# Editing a minibinder against a DUF4440 protein

The target is a DUF4440 domain-containing protein from Bacteroidota.

Target sequence: MKKLYNTLLFFCFSLGIITAQEKLSDINKSEILEVFNQQELAWNRGDIPAFMEGYWKSEDLAFSGSSGAVFGWEATKERYLKSYPDTTAMGKLTFEVIKLQQVKDGVAQMIGSFYLKRTIGDLSGYFTLVWRKFDGQWVIISDHTSSAN

Starting minibinder: NEDDDEEEYQLRMSLMNAVVDDDKEAAAAYISALAKFYSPETIEAMREALANGNSLRLRILLYQ

This is the structural model for those sequences.
């Protein structure tokens, strides 16, 4: 009886994991990671406009963090430009992807972390990104980022 | 287990930090430390990606 309950519980966990976590295709995973890698490279050359190309160019883009929420691609870009006015403030960015999973066809969720190495003081934190495919292009439609400090 | 997951996460982050810093010696050491989590074929592909400066390929290999 106790052995049977343990076996059933393990089987239910396995089924729940499978049913809750639709597999993101290798092609879609590579496409998302390419956009994300290009954002990291753009940041590390001081190019915030190029970094912003990974985001949905819409008034409905949502960006939120410790300083509150902004909506829209232009407002998000201006927030980045104001917060990071030069390469000293931008530092060197490292992304780490912790989890990348499909939510539905054409929609994925990414959990990850960032580290900014800066002479004026390092920053780090975690993020949740929602990605959506529009016309063959993956972009970030929602970004929540929190700082570790 | 959680200790292995945390170790793997920290090693992957340390590797990507070393790549961003262009510290090829440190990056190679972190790839070797990741061998307990990846197949030998994947580790060799990571070394090739590092040698070629292919950060996209390296990131794809880490998340396979």

All structures and changes in binding described here are computer predictions, with no laboratory measurements behind them.

## 1. R12N and V20L

The starting design is the template, the best design so far, and this variant makes two edits to its first helix. Binder Arg12 forms a salt bridge with target Glu96, while Val20 rests against target Lys92 and Thr94.

Together, R12N and V20L are predicted to be strongly deleterious, leaving no reliable binding arrangement. Asparagine cannot form a salt bridge and leucine needs more room than valine, so either could be responsible.

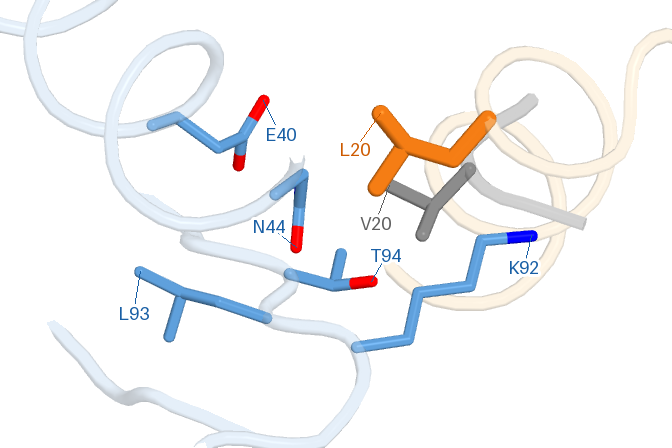
V20L near target Lys92, Leu93 and Thr94, with the old side chain in gray, the new one in orange and target residues in blue. These views use one predicted model apiece and draw its polar contacts as dashes; the text follows the consensus of the predictions, so the two can differ.

## 2. R59K

R59K changes the binder's fourth helix, where Arg59 forms a salt bridge with target Glu40 and hydrogen bonds to target Asn37 and the backbone of Phe95.

The edit is predicted to be deleterious, and the binder's placement becomes uncertain. Lysine keeps the charge, but its single amino group probably cannot reach as many partners as arginine's broad guanidinium group.

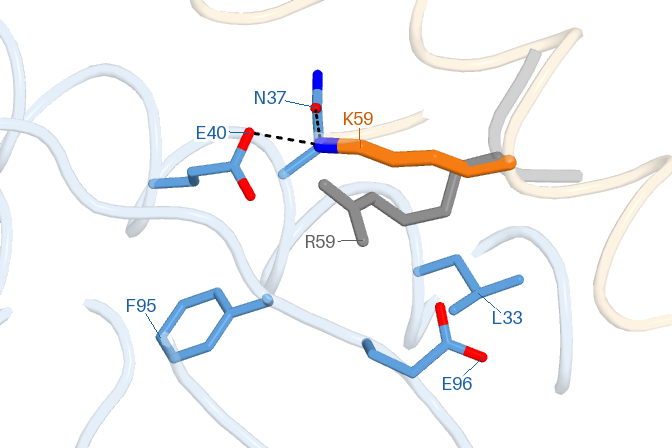
R59K beside target Asn37, Glu40 and Phe95.

## 3. R59Q

R59Q puts glutamine in place of the same arginine, which links the target's helix (Asn37, Glu40) to its strand (Phe95).

This too is predicted to be deleterious, with no dependable model of the complex. Glutamine can donate hydrogen bonds, but it is shorter and uncharged, and likely a poor partner for Glu40.

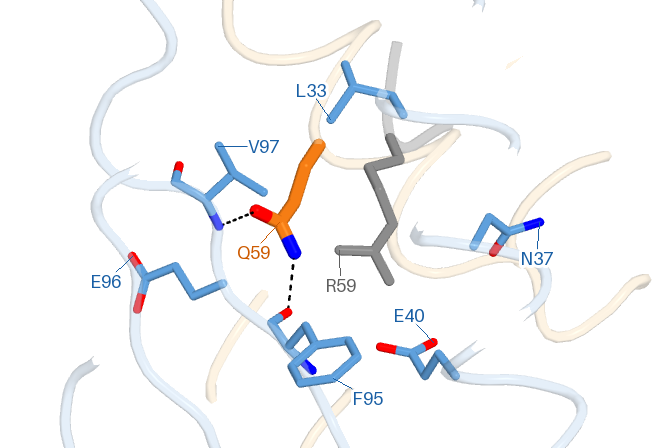
R59Q with target Asn37, Glu40 and Phe95 nearby.

## 4. N17K and Y63Q

Binder Asn17, in the first helix, touches and hydrogen bonds to target Thr94. Tyr63, in the fourth, lies against target Glu96 and Val97, hydrogen bonding to the backbone of Val97 and, through its own backbone, to target Lys29.

The prediction for N17K with Y63Q is strongly deleterious, and no trustworthy complex emerges. Losing the tyrosine's nonpolar surface may matter, but this variant cannot separate the two edits.

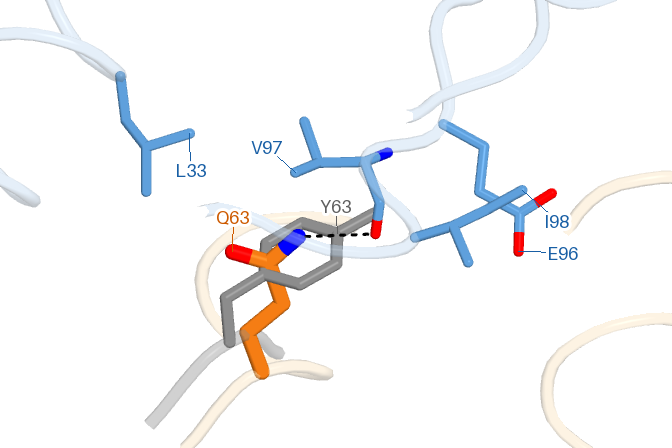
Y63Q near target Glu96, Val97 and Ile98.

## 5. V20Y

V20Y places an aromatic ring where the binder's small Val20 meets target Lys92 and Thr94.

It is predicted to be deleterious, and the binder no longer docks convincingly. Tyrosine may simply be too bulky to sit this close to the target's strand.

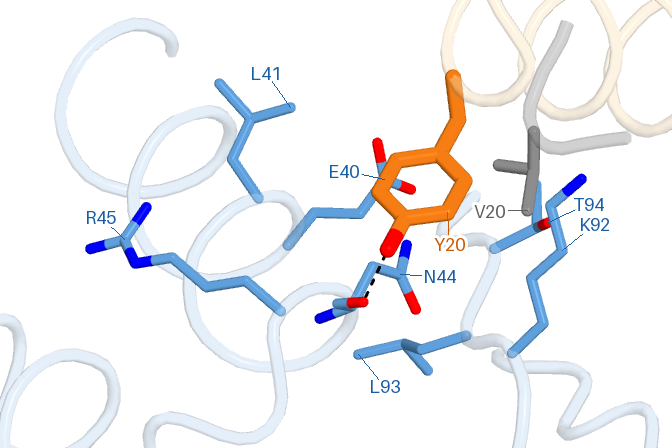
V20Y near target Asn44, Lys92 and Thr94.

## 6. V20K

V20K swaps that same valine, next to target Lys92 and Thr94, for a long, positively charged side chain.

A strongly deleterious effect is predicted, again without a reliable placement. Repulsion from Lys92 could add to the cost of size. Every larger residue tried here belongs to a weaker variant, suggesting that space is limited.

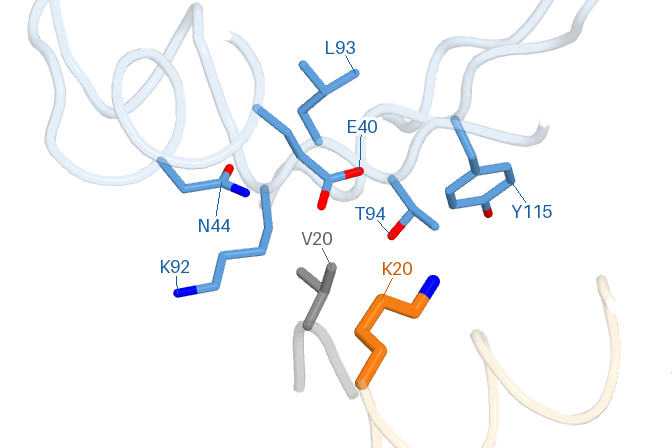
V20K beside target Lys92, Leu93 and Thr94.

## 7. L56W

Binder Leu56, in the fourth helix, leans on Glu34 and Asn37 of the target's helix. L56W enlarges it to tryptophan.

The change is predicted to be strongly deleterious, leaving the binding geometry unresolved. The large, rigid indole ring plausibly keeps the two helices from approaching closely.

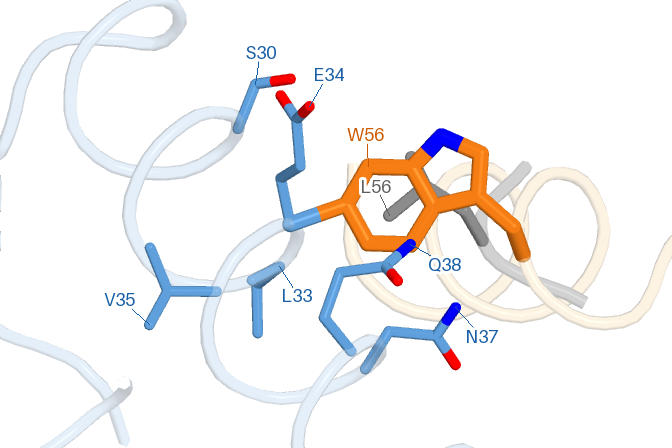
L56W alongside target Leu33, Glu34 and Asn37.

## 8. Y63L

Y63L replaces the binder tyrosine that touches target Glu96 and Val97 and hydrogen bonds with Lys29 and Val97.

This edit is predicted to be beneficial, and the variant becomes the template. Leu63 gives up those hydrogen bonds and nestles against target Val97, Ile98 and Lys99, whose nonpolar portions likely suit a branched aliphatic side chain.

Other contacts shift too. Binder Asp21 changes its salt-bridge partner from target Lys117 to Lys92, Leu56 trades target Asn37 for Leu33, and Arg12 lies closer against Glu96.

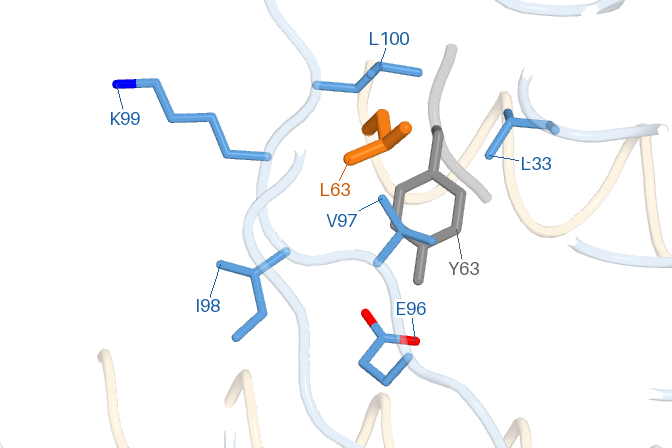
Y63L against target Val97, Ile98 and Lys99.

## 9. L63F

L63F restores an aromatic ring, this time without a hydroxyl, where binder Leu63 meets target Val97, Ile98 and Lys99.

The result is predicted to be strongly deleterious. Phe63 keeps Val97 and Lys99 and reaches target Lys29 and Leu100, but leaves Ile98. Elsewhere, binder Tyr9 gains a hydrogen bond to target Ser113, while Asp21 loses its salt bridge with Lys92. Leucine outperforms both aromatic residues, so shape seems to matter as well as hydrophobicity.

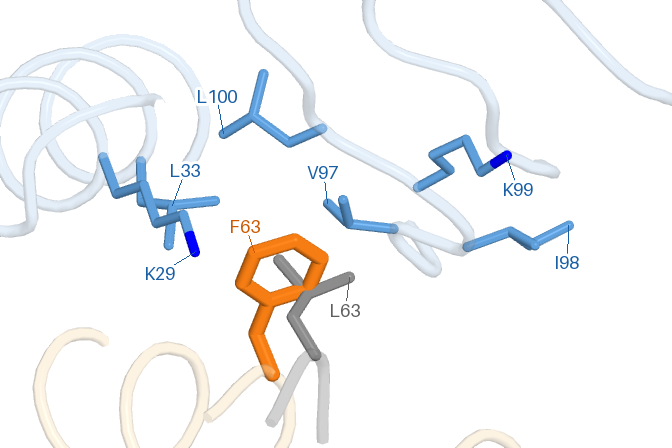
L63F among target Lys29, Val97, Lys99 and Leu100.

## 10. R12Y

In the current template, binder Arg12 lies along target Glu96, forms a salt bridge with it and hydrogen bonds to the backbone of Val97. R12Y changes this residue alone.

Tyrosine is predicted to be strongly deleterious, and the complex cannot be modelled with confidence. Like the asparagine tried earlier, it has no positive charge to offer Glu96, which is the likely problem.

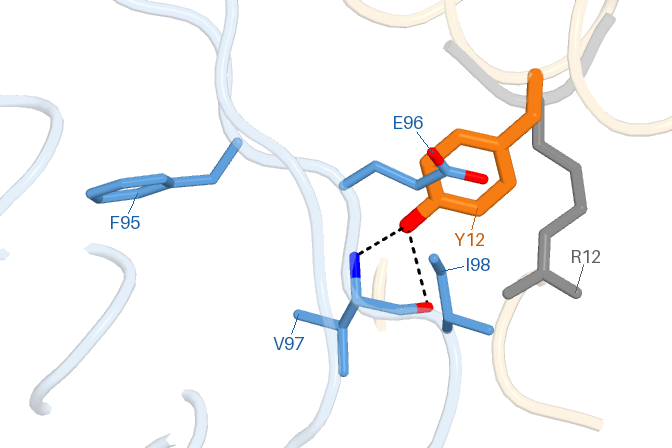
R12Y near target Glu96 and Val97.

## 11. Y9R and M13L

Both edits fall in the binder's first helix. Tyr9 touches target Ile98, and Met13 spreads across target Thr94, Glu96, Ser113, Phe114 and Tyr115.

The pair is predicted to be neutral, so the template stays. Arg9 only grazes Glu96 and Ile98, and Leu13 retains just Glu96. The contacts do not explain why so much can be lost at no apparent cost, although the edits might offset each other.

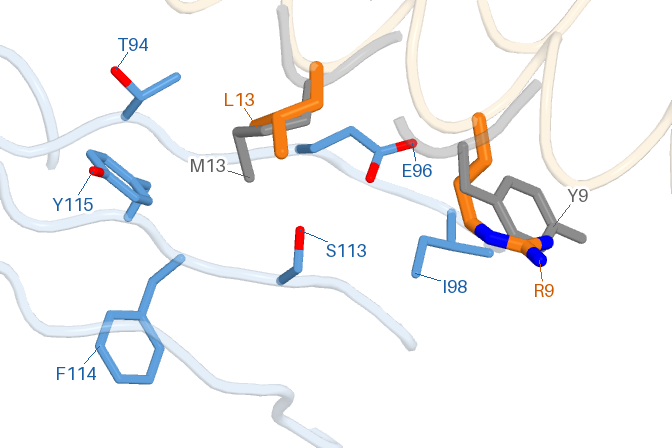
M13L and Y9R near target Glu96, Ile98, Ser113 and Tyr115.

## 12. M16R

Binder Met16, also in the first helix, only brushes target Thr94, Phe95 and Glu96. M16R gives it a positive charge.

The edit is predicted to be deleterious, even though Arg16 forms a salt bridge with target Glu40 and binder Tyr9 gains contacts with target Glu96 and Ser113. Glu40 already pairs with binder Arg59, so a second arginine may add little, while displacing a methionine that fits well.

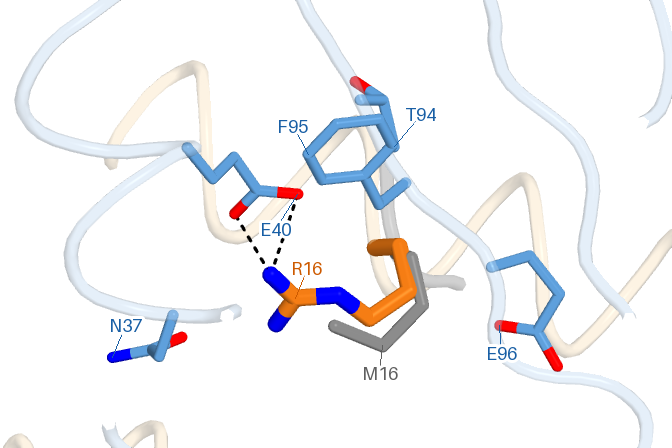
M16R near target Asn37, Glu40 and Phe95.

## 13. R59T

R59T shortens binder Arg59, which bonds with target Asn37, Glu40 and the Phe95 backbone and now also rests against Phe95.

The predicted effect is strongly deleterious, with no credible docked structure. Threonine has neither the reach nor the charge. Taken with lysine and glutamine, it suggests that this site needs arginine's combination of length, charge and multiple hydrogen bond donors.

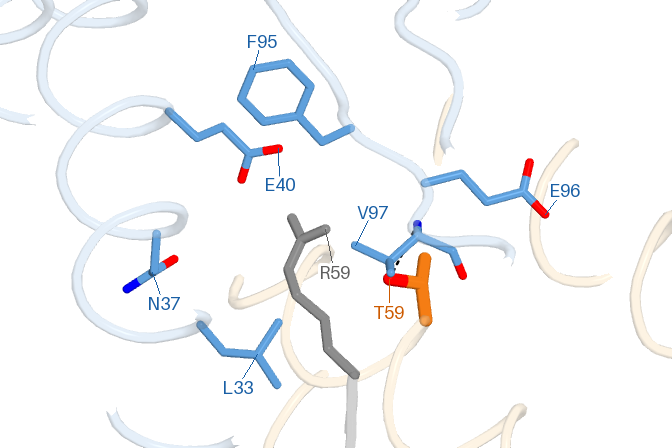
R59T near target Asn37, Glu40 and Phe95.

## 14. Y9R and N17K

This variant combines two edits from earlier pairs. Binder Tyr9 touches target Ile98, and Asn17 sits against target Thr94 and hydrogen bonds to it.

Together they are predicted to be beneficial, and both enter the template. Arg9 keeps the Ile98 contact. Lys17 loses the hydrogen bond but stretches across Thr94 and target Tyr115, where its long hydrocarbon stem may provide useful packing. Neither edit is tested alone, so the credit belongs to the pair.

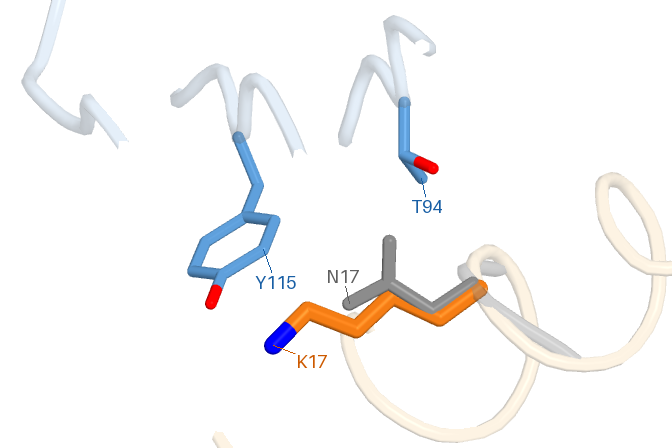
N17K beside target Thr94 and Tyr115.

## 15. L56P

L56P introduces proline into the binder's fourth helix, where Leu56 now contacts target Leu33 and Glu34.

Proline is predicted to be beneficial and is carried into the template. Pro56 keeps both contacts and adds target Asn37. Binder Arg59 and Ile60 settle against Leu33, although Arg59 loses its hydrogen bond to Asn37.

Proline often disrupts helices but is well tolerated near their beginning, where this one appears to sit. Its compact ring may let the helices draw closer, consistent with tryptophan's poor showing.

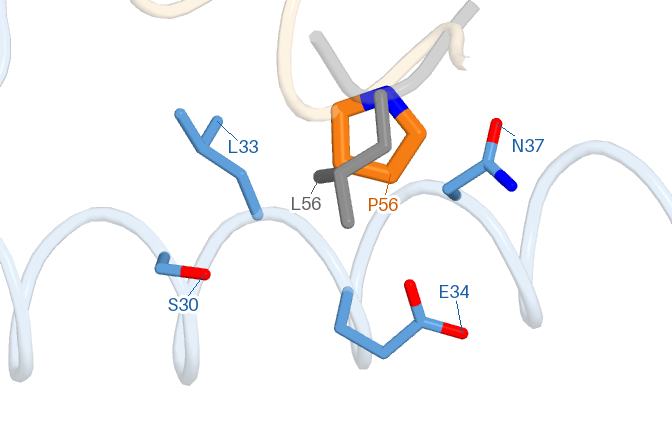
L56P against target Leu33, Glu34 and Asn37.

## 16. M16L

M16L keeps binder position 16 nonpolar but adds a branch. The template's methionine makes only glancing contact with target Thr94 and Phe95.

The swap is predicted to be deleterious. Leu16 meets target Glu96, but binder Met13 loses target Ser113 and Tyr115, and Arg59 loses Leu33. Since arginine also does worse here, methionine's flexible, uncharged chain may help its neighbors sit properly.

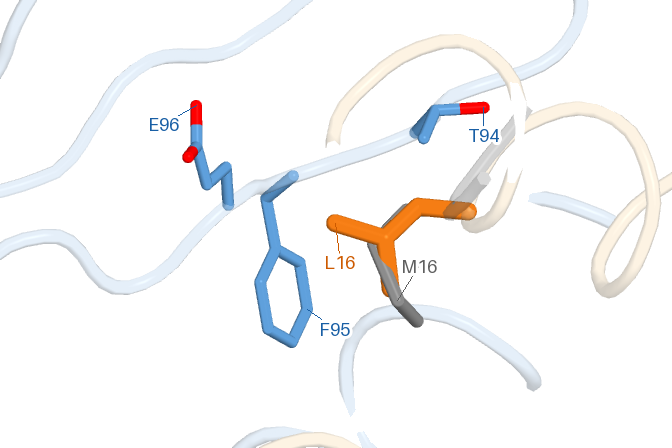
M16L near target Thr94, Phe95 and Glu96.

## 17. I60N

Binder Ile60, in the fourth helix, covers target Ser30 and Leu33. I60N makes it polar.

This variant is predicted to be strongly deleterious. Asn60 touches only Leu33. Binder Arg59 regains its hydrogen bond to target Asn37 but no longer rests against Phe95, and Met13 loses target Tyr115. An amide is probably a poor cover for the hydrophobic Leu33.

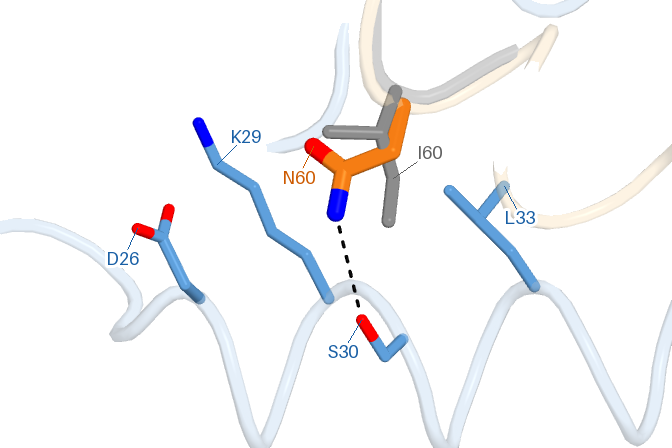
I60N beside target Ser30 and Leu33.

## 18. M16R and L63Q

These edits replace binder Met16, which skims target Thr94 and Phe95, and Leu63, which sits against target Val97, Ile98 and Lys99.

The combination is predicted to be strongly deleterious, and the binder's position becomes unreliable. M16R was already unfavorable alone in an earlier template. Glutamine may add to the damage by weakening nonpolar packing, though its effect is not isolated.

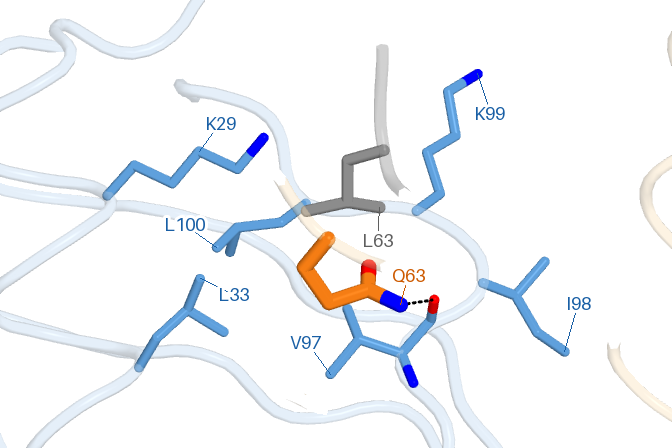
L63Q near target Val97, Ile98 and Lys99.

## What this target wants from a binder

The best design is variant 15, which carries Y9R, N17K, L56P and Y63L. It is predicted to bind far better than the starting design, with a confidently modelled interface.

Final sequence: NEDDDEEERQLRMSLMKAVVDDDKEAAAAYISALAKFYSPETIEAMREALANGNSPRLRILLLQ

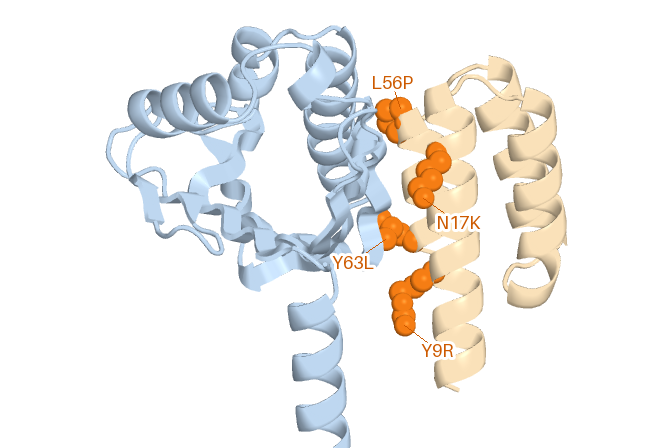
The final complex, with the target in pale blue, the binder in pale orange and side chains that differ from the start as orange spheres.

The predictions favor two arginines on the binder. Arg12 pairs with target Glu96 and the Val97 backbone, and Arg59 with target Glu40 and the Phe95 backbone. Even lysine falls short at position 59.

Along the fourth helix, they favor compact nonpolar side chains: Pro56 and Ile60 around target Leu33, and Leu63 against target Val97, Ile98 and Lys99. Along the first, they favor a small Val20 by target Lys92 and Thr94, methionine at 16, and Lys17 over target Tyr115, the last supported only together with Arg9. Binder Met13 makes broad contacts but may be replaceable, and Asp21 pairs with target Lys92 but is never varied.

The predictions argue against removing either key arginine, enlarging positions 20 or 56, making position 60 polar, or placing an aromatic ring at 63. In these models, a close fit often counts for more than an extra hydrogen bond or salt bridge.